# Fitting a nanobody to a TOBE domain

A phenylalanine on a strand near the target's C-terminus sits amid a patch of nonpolar side chains, bordered by loops carrying charged residues. The target is a TOBE domain-containing protein from a Kiritimatiellia bacterium, possibly just one domain of it, and the binder is a nanobody (VHH). Structures and binding changes alike are computed, not measured, with each outcome reflecting how a prediction model scores the interface.

Target sequence: MNFFTGTIEPAEGGLWFNEGGFRVRLSDELAARADAWSGKEVVFGIRPEDIADTLYVGNPAPDHCLKARVDVIEPMGAEVFIYFTTGRHSFVARMNTTEQAEVNQELSLIFSMKKAHLFHPETGARLA

Starting nanobody: EVQLQASGGGLVQAGGSLRLSCAASRSLSDLIAMGWYRQAPGKQRELVASIFGESTIIYPDSVKGRFAISRDNAENTVYLQMNSLKPEDTAVYYCNTMDEDFEEFWGQGTQVTVSS

Backbone model:
């Protein structure tokens, strides 16, 4: 699972996770649990399989998208593990071997926000 | 599930250092979070340090700059390095882990006593 530190902020009628280099809108379920954390730091978690390249997604929701730079490409048979950096965090996505990427390329990525998790930074407890 | 063995507690003078160890019965790569907690007499248990995944580390302000959490995947062990110890750091220290199903596992405590 990938982990990011950032803040919860209210915007555009919803709650967002702001990593500092990108922001993504929380699902209604996460937002309901995170409302008390507005303006506060949290830990955001997402699995490598819940990250995709927007190039291979029809009509990607802009509120779930971020840009990150390819650091390392690790082929694993039918799948490829691509390591990214946002400048603040490093993370990994599990992608299809037919998807094209090059080291140092900036990609537009989408998170499956229904699969995202939040953790309390002062207790370590899972919020959602 | 996961068994945790905490060790390395003891008596130390103020300004001294101590390193706690928490040996896990399972590979640390199977765990999503690891942490150290402490409880002094008459107080609530509080977080001292957490590590999420390989390198996402959180410290409360009370220990920031003095304590350091780390992990050793080869030894399946989580460490807490405690520097510049103060009498108010006296507590029972517990390690905790969380698995991929968000289940938490607790070690037995180890006593840390800081004398002036």
């Amino acid at each position: 699972m990938n982990f990011f530190t950032g803040t919860i902020e209210p915007a555009e009628g919803g709650l967002w996770f702001n990593e500092g280099g990108f922001r993504v809108r929380l699902s209604d379920e996460l937002a309901a649990r995170a409302d008390a954390w507005s303006g506060k730091e949290v830990v955001f978690g997402i699995r490598p399989e819940d990250i995709a390249d927007t190039l291979y997604v029809g009509n990607p929701a802009p509120d779930h998208c971020l840009k990150a730079r390819v650091d390392v490409i690790e082929p694993m048979g039918a799948e490829v593990f691509i390591y990214f950096t946002t400048g603040r965090h490093s993370f990994v996505a599990r992608m299809n071997t037919t998807e094209q990427a090059e080291v140092n390329q900036e990609l537009s990525l989408i998170f499956s926000m229904k699969k995202a998790h939040l953790f309390h930074p002062e207790t370590g407890a899972r919020l959602a | 599930e996961v068994q945790l063995q905490a060790s390395g507690g003891g008596l130390v003078q103020a300004g001294g250092s101590l390193r706690l160890s928490c040996a896990a019965s399972r590979s640390l790569s199977d765990l999503i979070a690891m942490g150290w907690y402490r409880q002094a007499p008459g107080k609530q248990r509080e977080l001292v340090a957490s590590i999420f995944g390989e390198s996402t580390i959180i410290y409360p302000d009370s220990v920031k700059g003095r304590f350091a959490i780390s992990r050793d995947n080869a030894e399946n062990t989580v460490y807490l390095q405690m520097n510049s110890l103060k009498p108010e750091d006296t507590a029972v220290y517990y390690c905790n882990t969380m698995d991929e199903d968000f289940e938490e596992f607790w070690g037995q405590g180890t006593q840390v006593t800081v004398s002036s």

Numbering runs sequentially along each chain, without an antibody scheme. That phenylalanine is target F119, and it shares the strand surface with target F3, V43 and H117.

In the starting model, binder I32 in CDR1, F52 in CDR2, and M98 and F102 in CDR3 all rest against target F119. Binder E100 forms a salt bridge with target R47, while the nanobody's framework meets the target loop at E122 and T123. Every edit is made in the binder, and each candidate is compared with the parent, the best design up to that point.

## The contacts of CDR2 and CDR3

With F52D, in CDR2, predicted affinity falls sharply. The parent's ring lies against target F3, V43, F119 and G124, whereas the candidate cannot be placed with confidence. Aspartate is short and charged, so it probably leaves this nonpolar surface uncovered and is costly to bury. The parent stays.

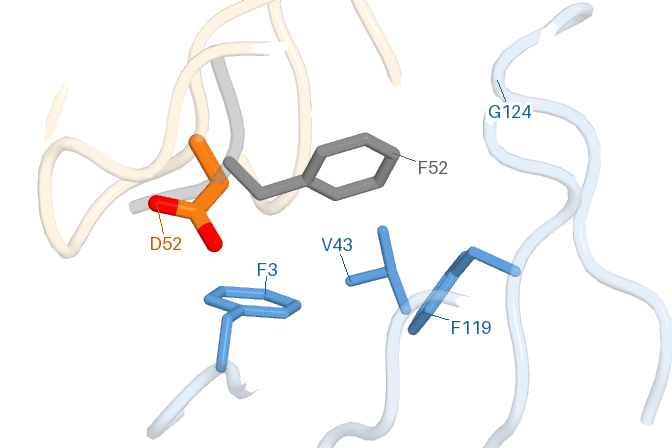
F52D laid onto the parent's pose near target F3, V43, F119 and G124, with the old side chain gray, the new one orange and target residues blue. In every panel, a dashed line is a polar contact in that particular model; only those that persist from model to model count as bonds in the text.

The candidate combining F52M and F102E ranks lower and is dropped. It has no reliable binding pose. Methionine keeps position 52 nonpolar but lacks a flat ring, and glutamate brings charge where F102 covered target M1, H117, F119 and R126. Either edit could be responsible.

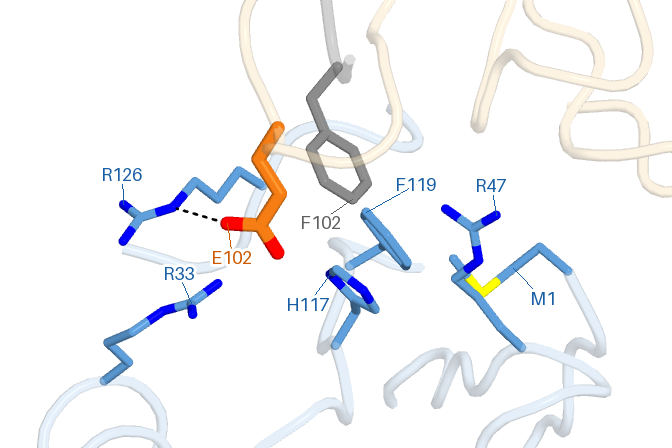
F102E with target M1, R33, R47, H117, F119 and R126.

Together, E100Q and F102Y in CDR3 are predicted to bind far worse. Glutamine cannot keep the salt bridge to target R47, and tyrosine adds a polar hydroxyl to a ring in contact with target F119. The pose is uncertain and the two effects cannot be separated here. Neither edit is kept.

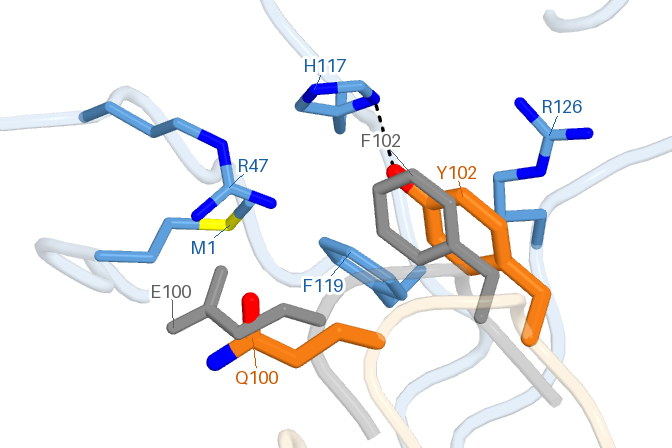
F102Y and E100Q with target M1, R47, H117, F119 and R126.

Predicted binding is improved by D30E with T56V. Position 30, in CDR1, has no stable target contact before or after. In CDR2, valine rests on target F3 as threonine did, but replaces a hydroxyl with a methyl, which plausibly suits an aromatic neighbour. Binder L47 loses its contact with target T123. Neither edit can be credited alone, and both pass into the new parent.

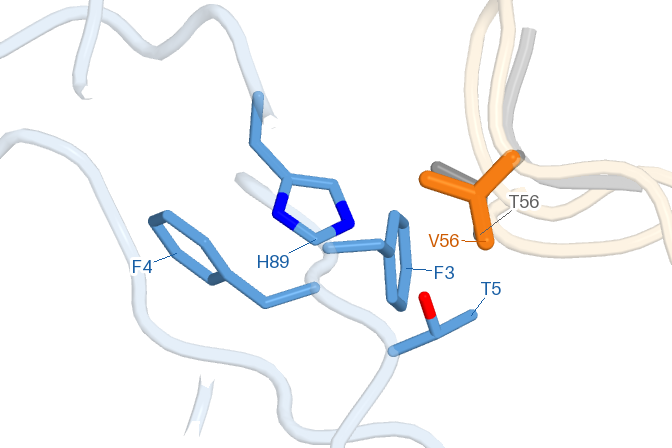
T56V with target F3, F4, T5 and H89.

## The CDR3 loop and neighbouring positions

F102Y by itself ranks far lower. Tyrosine still lies against target F119 and R126 but no longer reaches M1 or H117. Binder M98 shifts from target F119 to G124 and A125, and the backbone of binder E100 loses its hydrogen bond to target R47. The added hydroxyl seems to fit poorly enough to displace the loop, so phenylalanine stays.

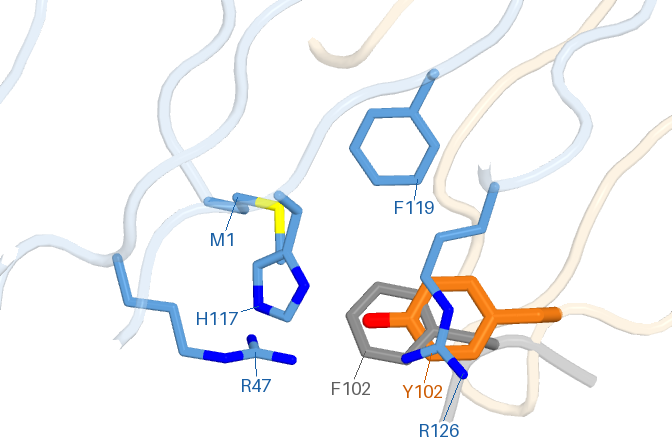
F102Y with target M1, R47, H117, F119 and R126.

Pairing I32L with F102S greatly reduces predicted binding, and no dependable pose emerges. Leucine moves the branch point of a CDR1 side chain that touched target F3 and F119. Serine removes the whole ring at position 102, which looks like the larger disturbance, though the pairing cannot establish that. The parent is retained.

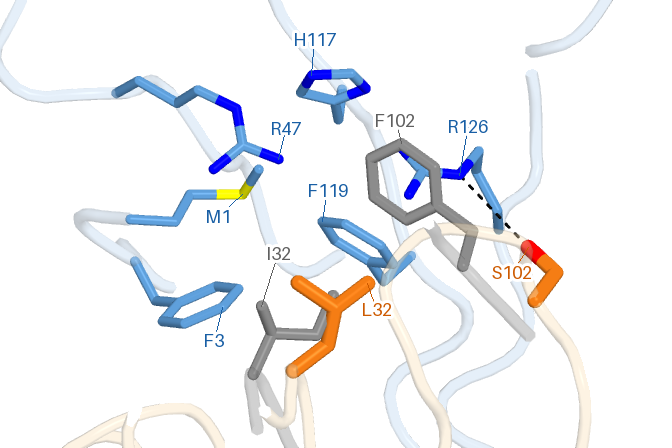
F102S and I32L with target M1, F3, R47, H117, F119 and R126.

E100W is far inferior by the score and is discarded. In this parent, E100 hydrogen-bonds to target R47 through its backbone, and the candidate's placement is unresolved. Tryptophan has the same backbone atoms, so the likely trouble is its bulk, or the loss of a negative charge near the arginine.

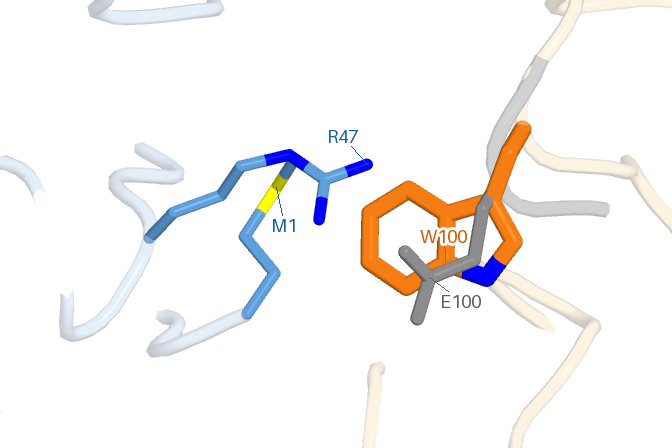
E100W with target M1 and R47.

For G53E with F102I, predicted affinity drops steeply. G53, in CDR2, only grazes target F3, and glutamate adds size and charge there. Isoleucine is nonpolar but cannot reproduce the broad face of F102. Without a trustworthy pose, both explanations remain open, and both edits are set aside.

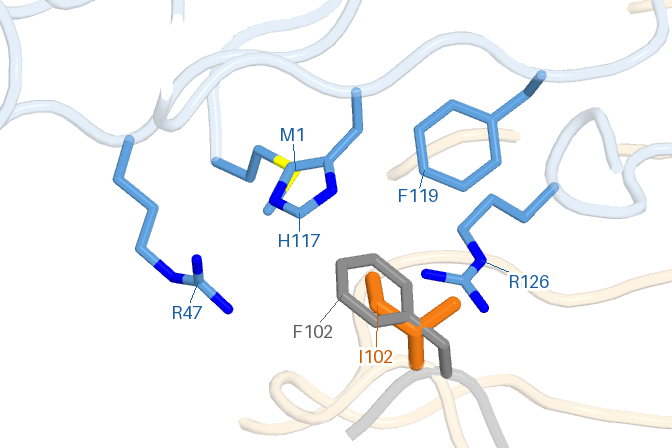
F102I with target M1, R47, H117, F119 and R126.

The combination of G53D and E104K also ranks much lower, with no convincing pose. Aspartate may crowd target F3 or strain a turn that relies on glycine's flexibility. Binder E104, in CDR3, only brushes target G124 and A125, but lysine reverses its charge in the vicinity of target R126. The parent is unchanged.

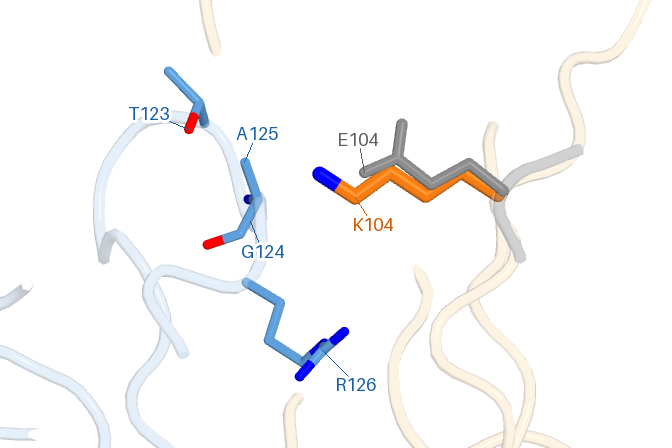
E104K laid onto the parent's pose near target T123, G124, A125 and R126.

## CDR2 against the target's strands

A candidate carrying F52Y and M98V is predicted to bind worse. Tyrosine keeps the ring's contacts and adds hydrogen bonds to the backbone of target H120 and G124. The shorter valine, however, leaves target F119 and only skims G124. Binder F102 also loses target M1, and E100 its backbone bond to target R47. The new hydrogen bonds apparently do not offset the looser CDR3, and the pair is not kept.

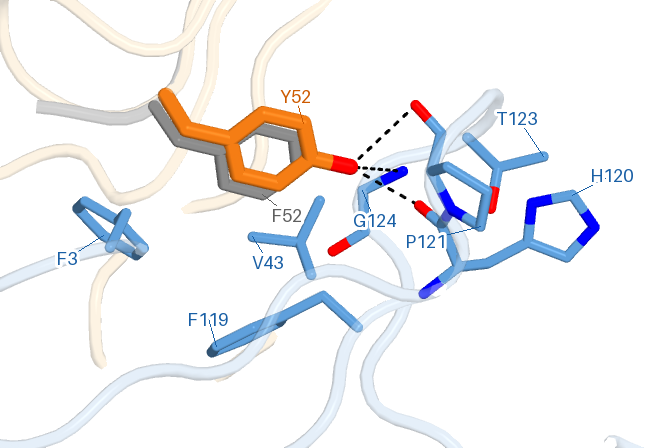
F52Y with target F3, V43, F119, H120, P121, T123 and G124.

When F52Y is joined by G53Q, the result is far inferior by the score. No pose is well supported. Because tyrosine could be accommodated in the previous candidate, suspicion falls on the long glutamine replacing glycine beside target F3, although that edit is not tested alone. The parent keeps F52 and G53.

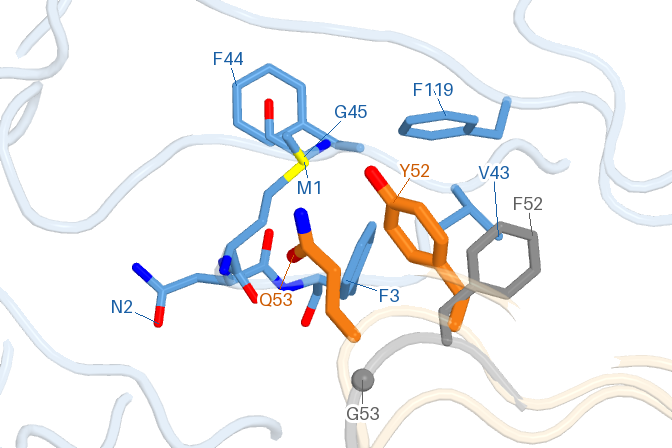
F52Y and G53Q laid onto the parent's pose near target M1, N2, F3, V43, F44, G45 and F119.

## CDR1 and its surroundings

With L31F and I32A in CDR1, predicted affinity rises. Position 31 makes no lasting target contact in either form, and alanine keeps target F3 while giving up F119. Binder E100 gains a hydrogen bond to the backbone of target M1, and binder L47 regains target T123 as binder Y37 loses it. Binder D61 comes close to the like-charged target E122.

A smaller residue at position 32 may let the nanobody settle differently, or F31 may reshape the loop. This candidate becomes the parent, with both edits.

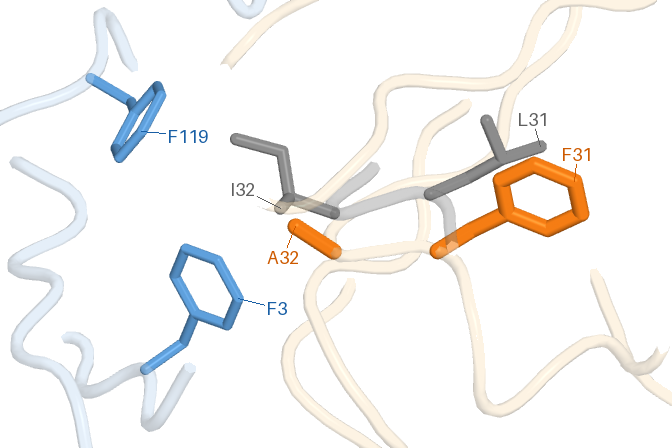
I32A and L31F with target F3 and F119.

A32I with S55D ranks lower. The restored isoleucine touches target M1 as well as F3, but binder M98 loses target F119 and binder E100 loses its bond to the target M1 backbone. Position 55, in CDR2, has no settled contact either way. The pattern suggests that bulk at position 32 interferes with CDR3, though the added charge may contribute. The parent keeps A32 and S55.

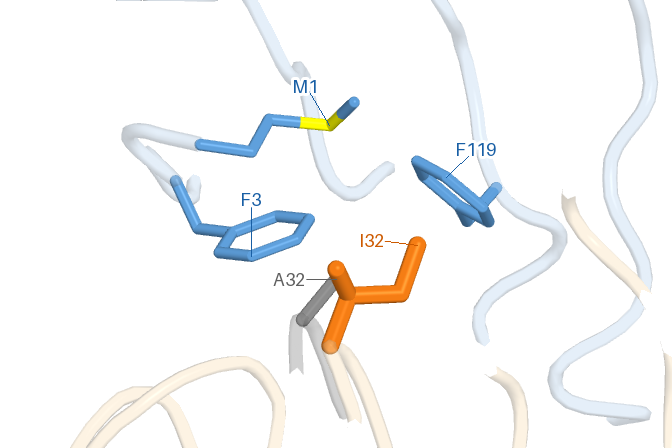
A32I with target M1, F3 and F119.

Predicted binding is strongly reduced by Y59L with M98E. The CDR2 tyrosine made only glancing contact with target P121 and E122, and leucine makes no consistent contact. Methionine lay against target F119, whereas glutamate scarcely reaches F119 or R126. Trading nonpolar contact for charge is a plausible cause, but Y59L may share the cost. Neither edit is carried forward.

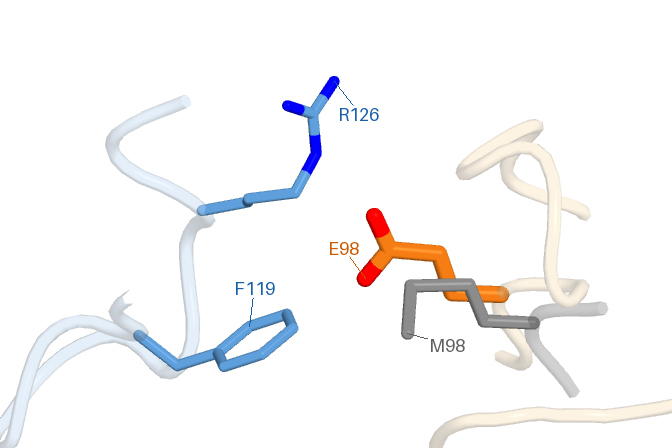
M98E with target F119 and R126.

A32G is predicted to bind much worse, and the model cannot settle on a pose. This single edit removes the methyl group resting on target F3 and makes the backbone more flexible. Position 32 therefore seems to need a side chain, even a small one, and alanine stays.

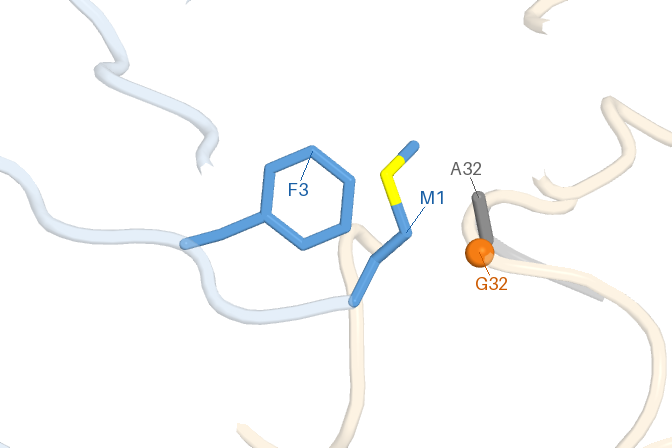
A32G with target M1 and F3.

The CDR1 edit M34V is superior by the score and enters the parent. Neither residue holds a contact with the target, and binder F52 even loses its contact with target G124, so the contacts do not explain the gain. This position usually points into a nanobody's core, where valine might alter how the loops are supported.

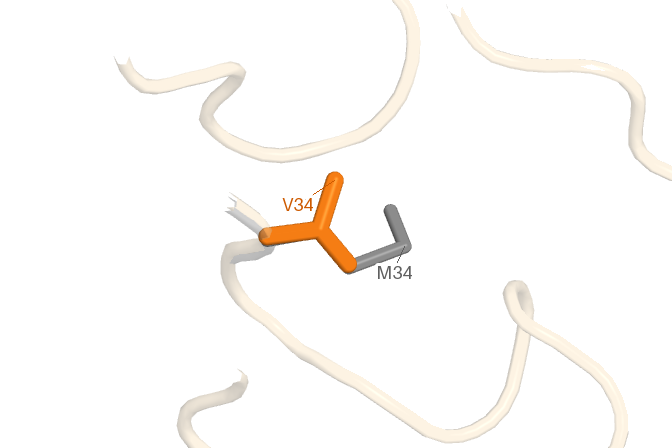
M34V, with no target residue close enough to be drawn.

## The contacts around target F119

F52S and G53S together send predicted affinity far down, leaving the binding pose in doubt. Serine cannot cover target F3, V43 and F119 as the ring does, and the neighbouring edit removes glycine's conformational freedom. Either could matter, and the parent stands.

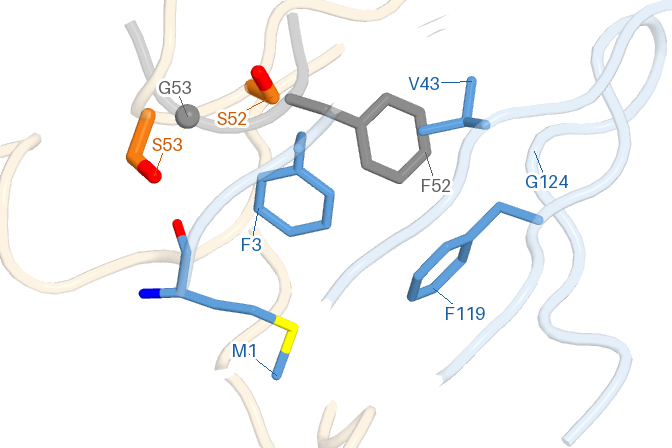
F52S and G53S laid onto the parent's pose near target M1, F3, V43, F119 and G124.

F102A ranks far below the parent and is rejected. Alanine touches target R126 and gains a hydrogen bond to it through the binder backbone, but contact with target M1, H117 and F119 disappears. Binder E100 also loses its bond to target R47. New contacts from binder Y37, F52 and I58 do not compensate, which suggests that the ring anchors CDR3.

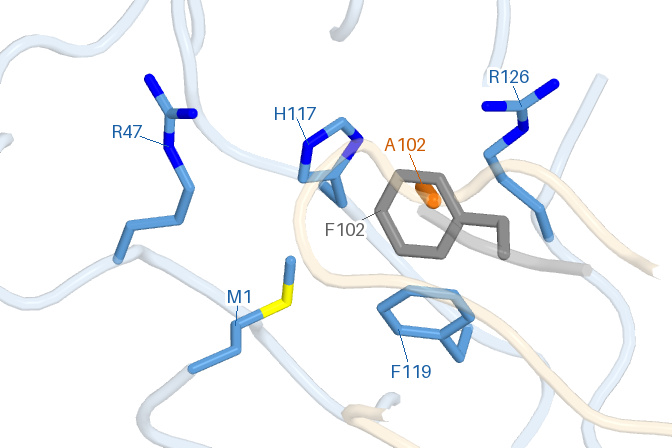
F102A with target M1, R47, H117, F119 and R126.

## The whole interface

The best design carries D30E, L31F, I32A, M34V and T56V. It ranks far higher than the starting nanobody, and its interface is predicted with confidence.

Final nanobody: EVQLQASGGGLVQAGGSLRLSCAASRSLSEFAAVGWYRQAPGKQRELVASIFGESVIIYPDSVKGRFAISRDNAENTVYLQMNSLKPEDTAVYYCNTMDEDFEEFWGQGTQVTVSS

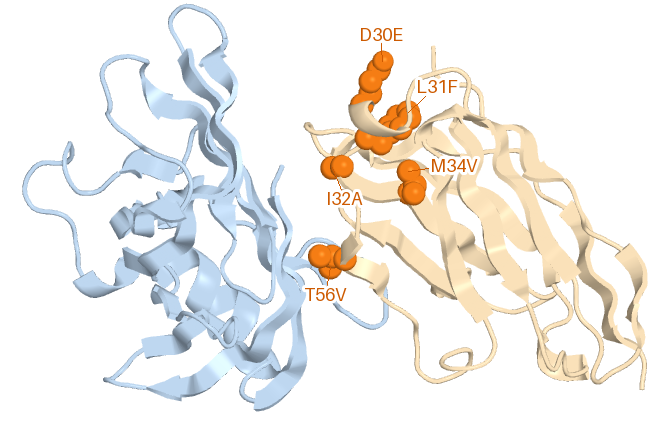
The final complex, with the target pale blue, the binder pale orange and side chains that differ from the start shown as orange spheres.

The predictions favor nonpolar coverage of target F3, V43 and F119. Binder F102 has the clearest requirement: it spans target M1, H117, F119 and R126, and both tyrosine and alanine rank far lower there. Position 52 also favors a ring, with aspartate strongly disfavored and tyrosine's own effect unresolved. M98 supplies a long nonpolar contact to target F119, though its replacements are only tested in pairs.

Beside target F3, the favored design has a small alanine at position 32, glycine at 53 and a nonpolar valine at 56, which also reaches target V43. At the polar edge, binder E100 hydrogen-bonds to target M1 and R47. Away from the contacts, V34 is favored for reasons that remain unclear.

The predictions argue against charge on the nonpolar patch, any replacement tried for F102, glycine at 32 and tryptophan at 100. Every candidate that replaces G53 also ranks far lower, always alongside another edit. On this target, added hydrogen bonds are not predicted to make up for lost packing around F119.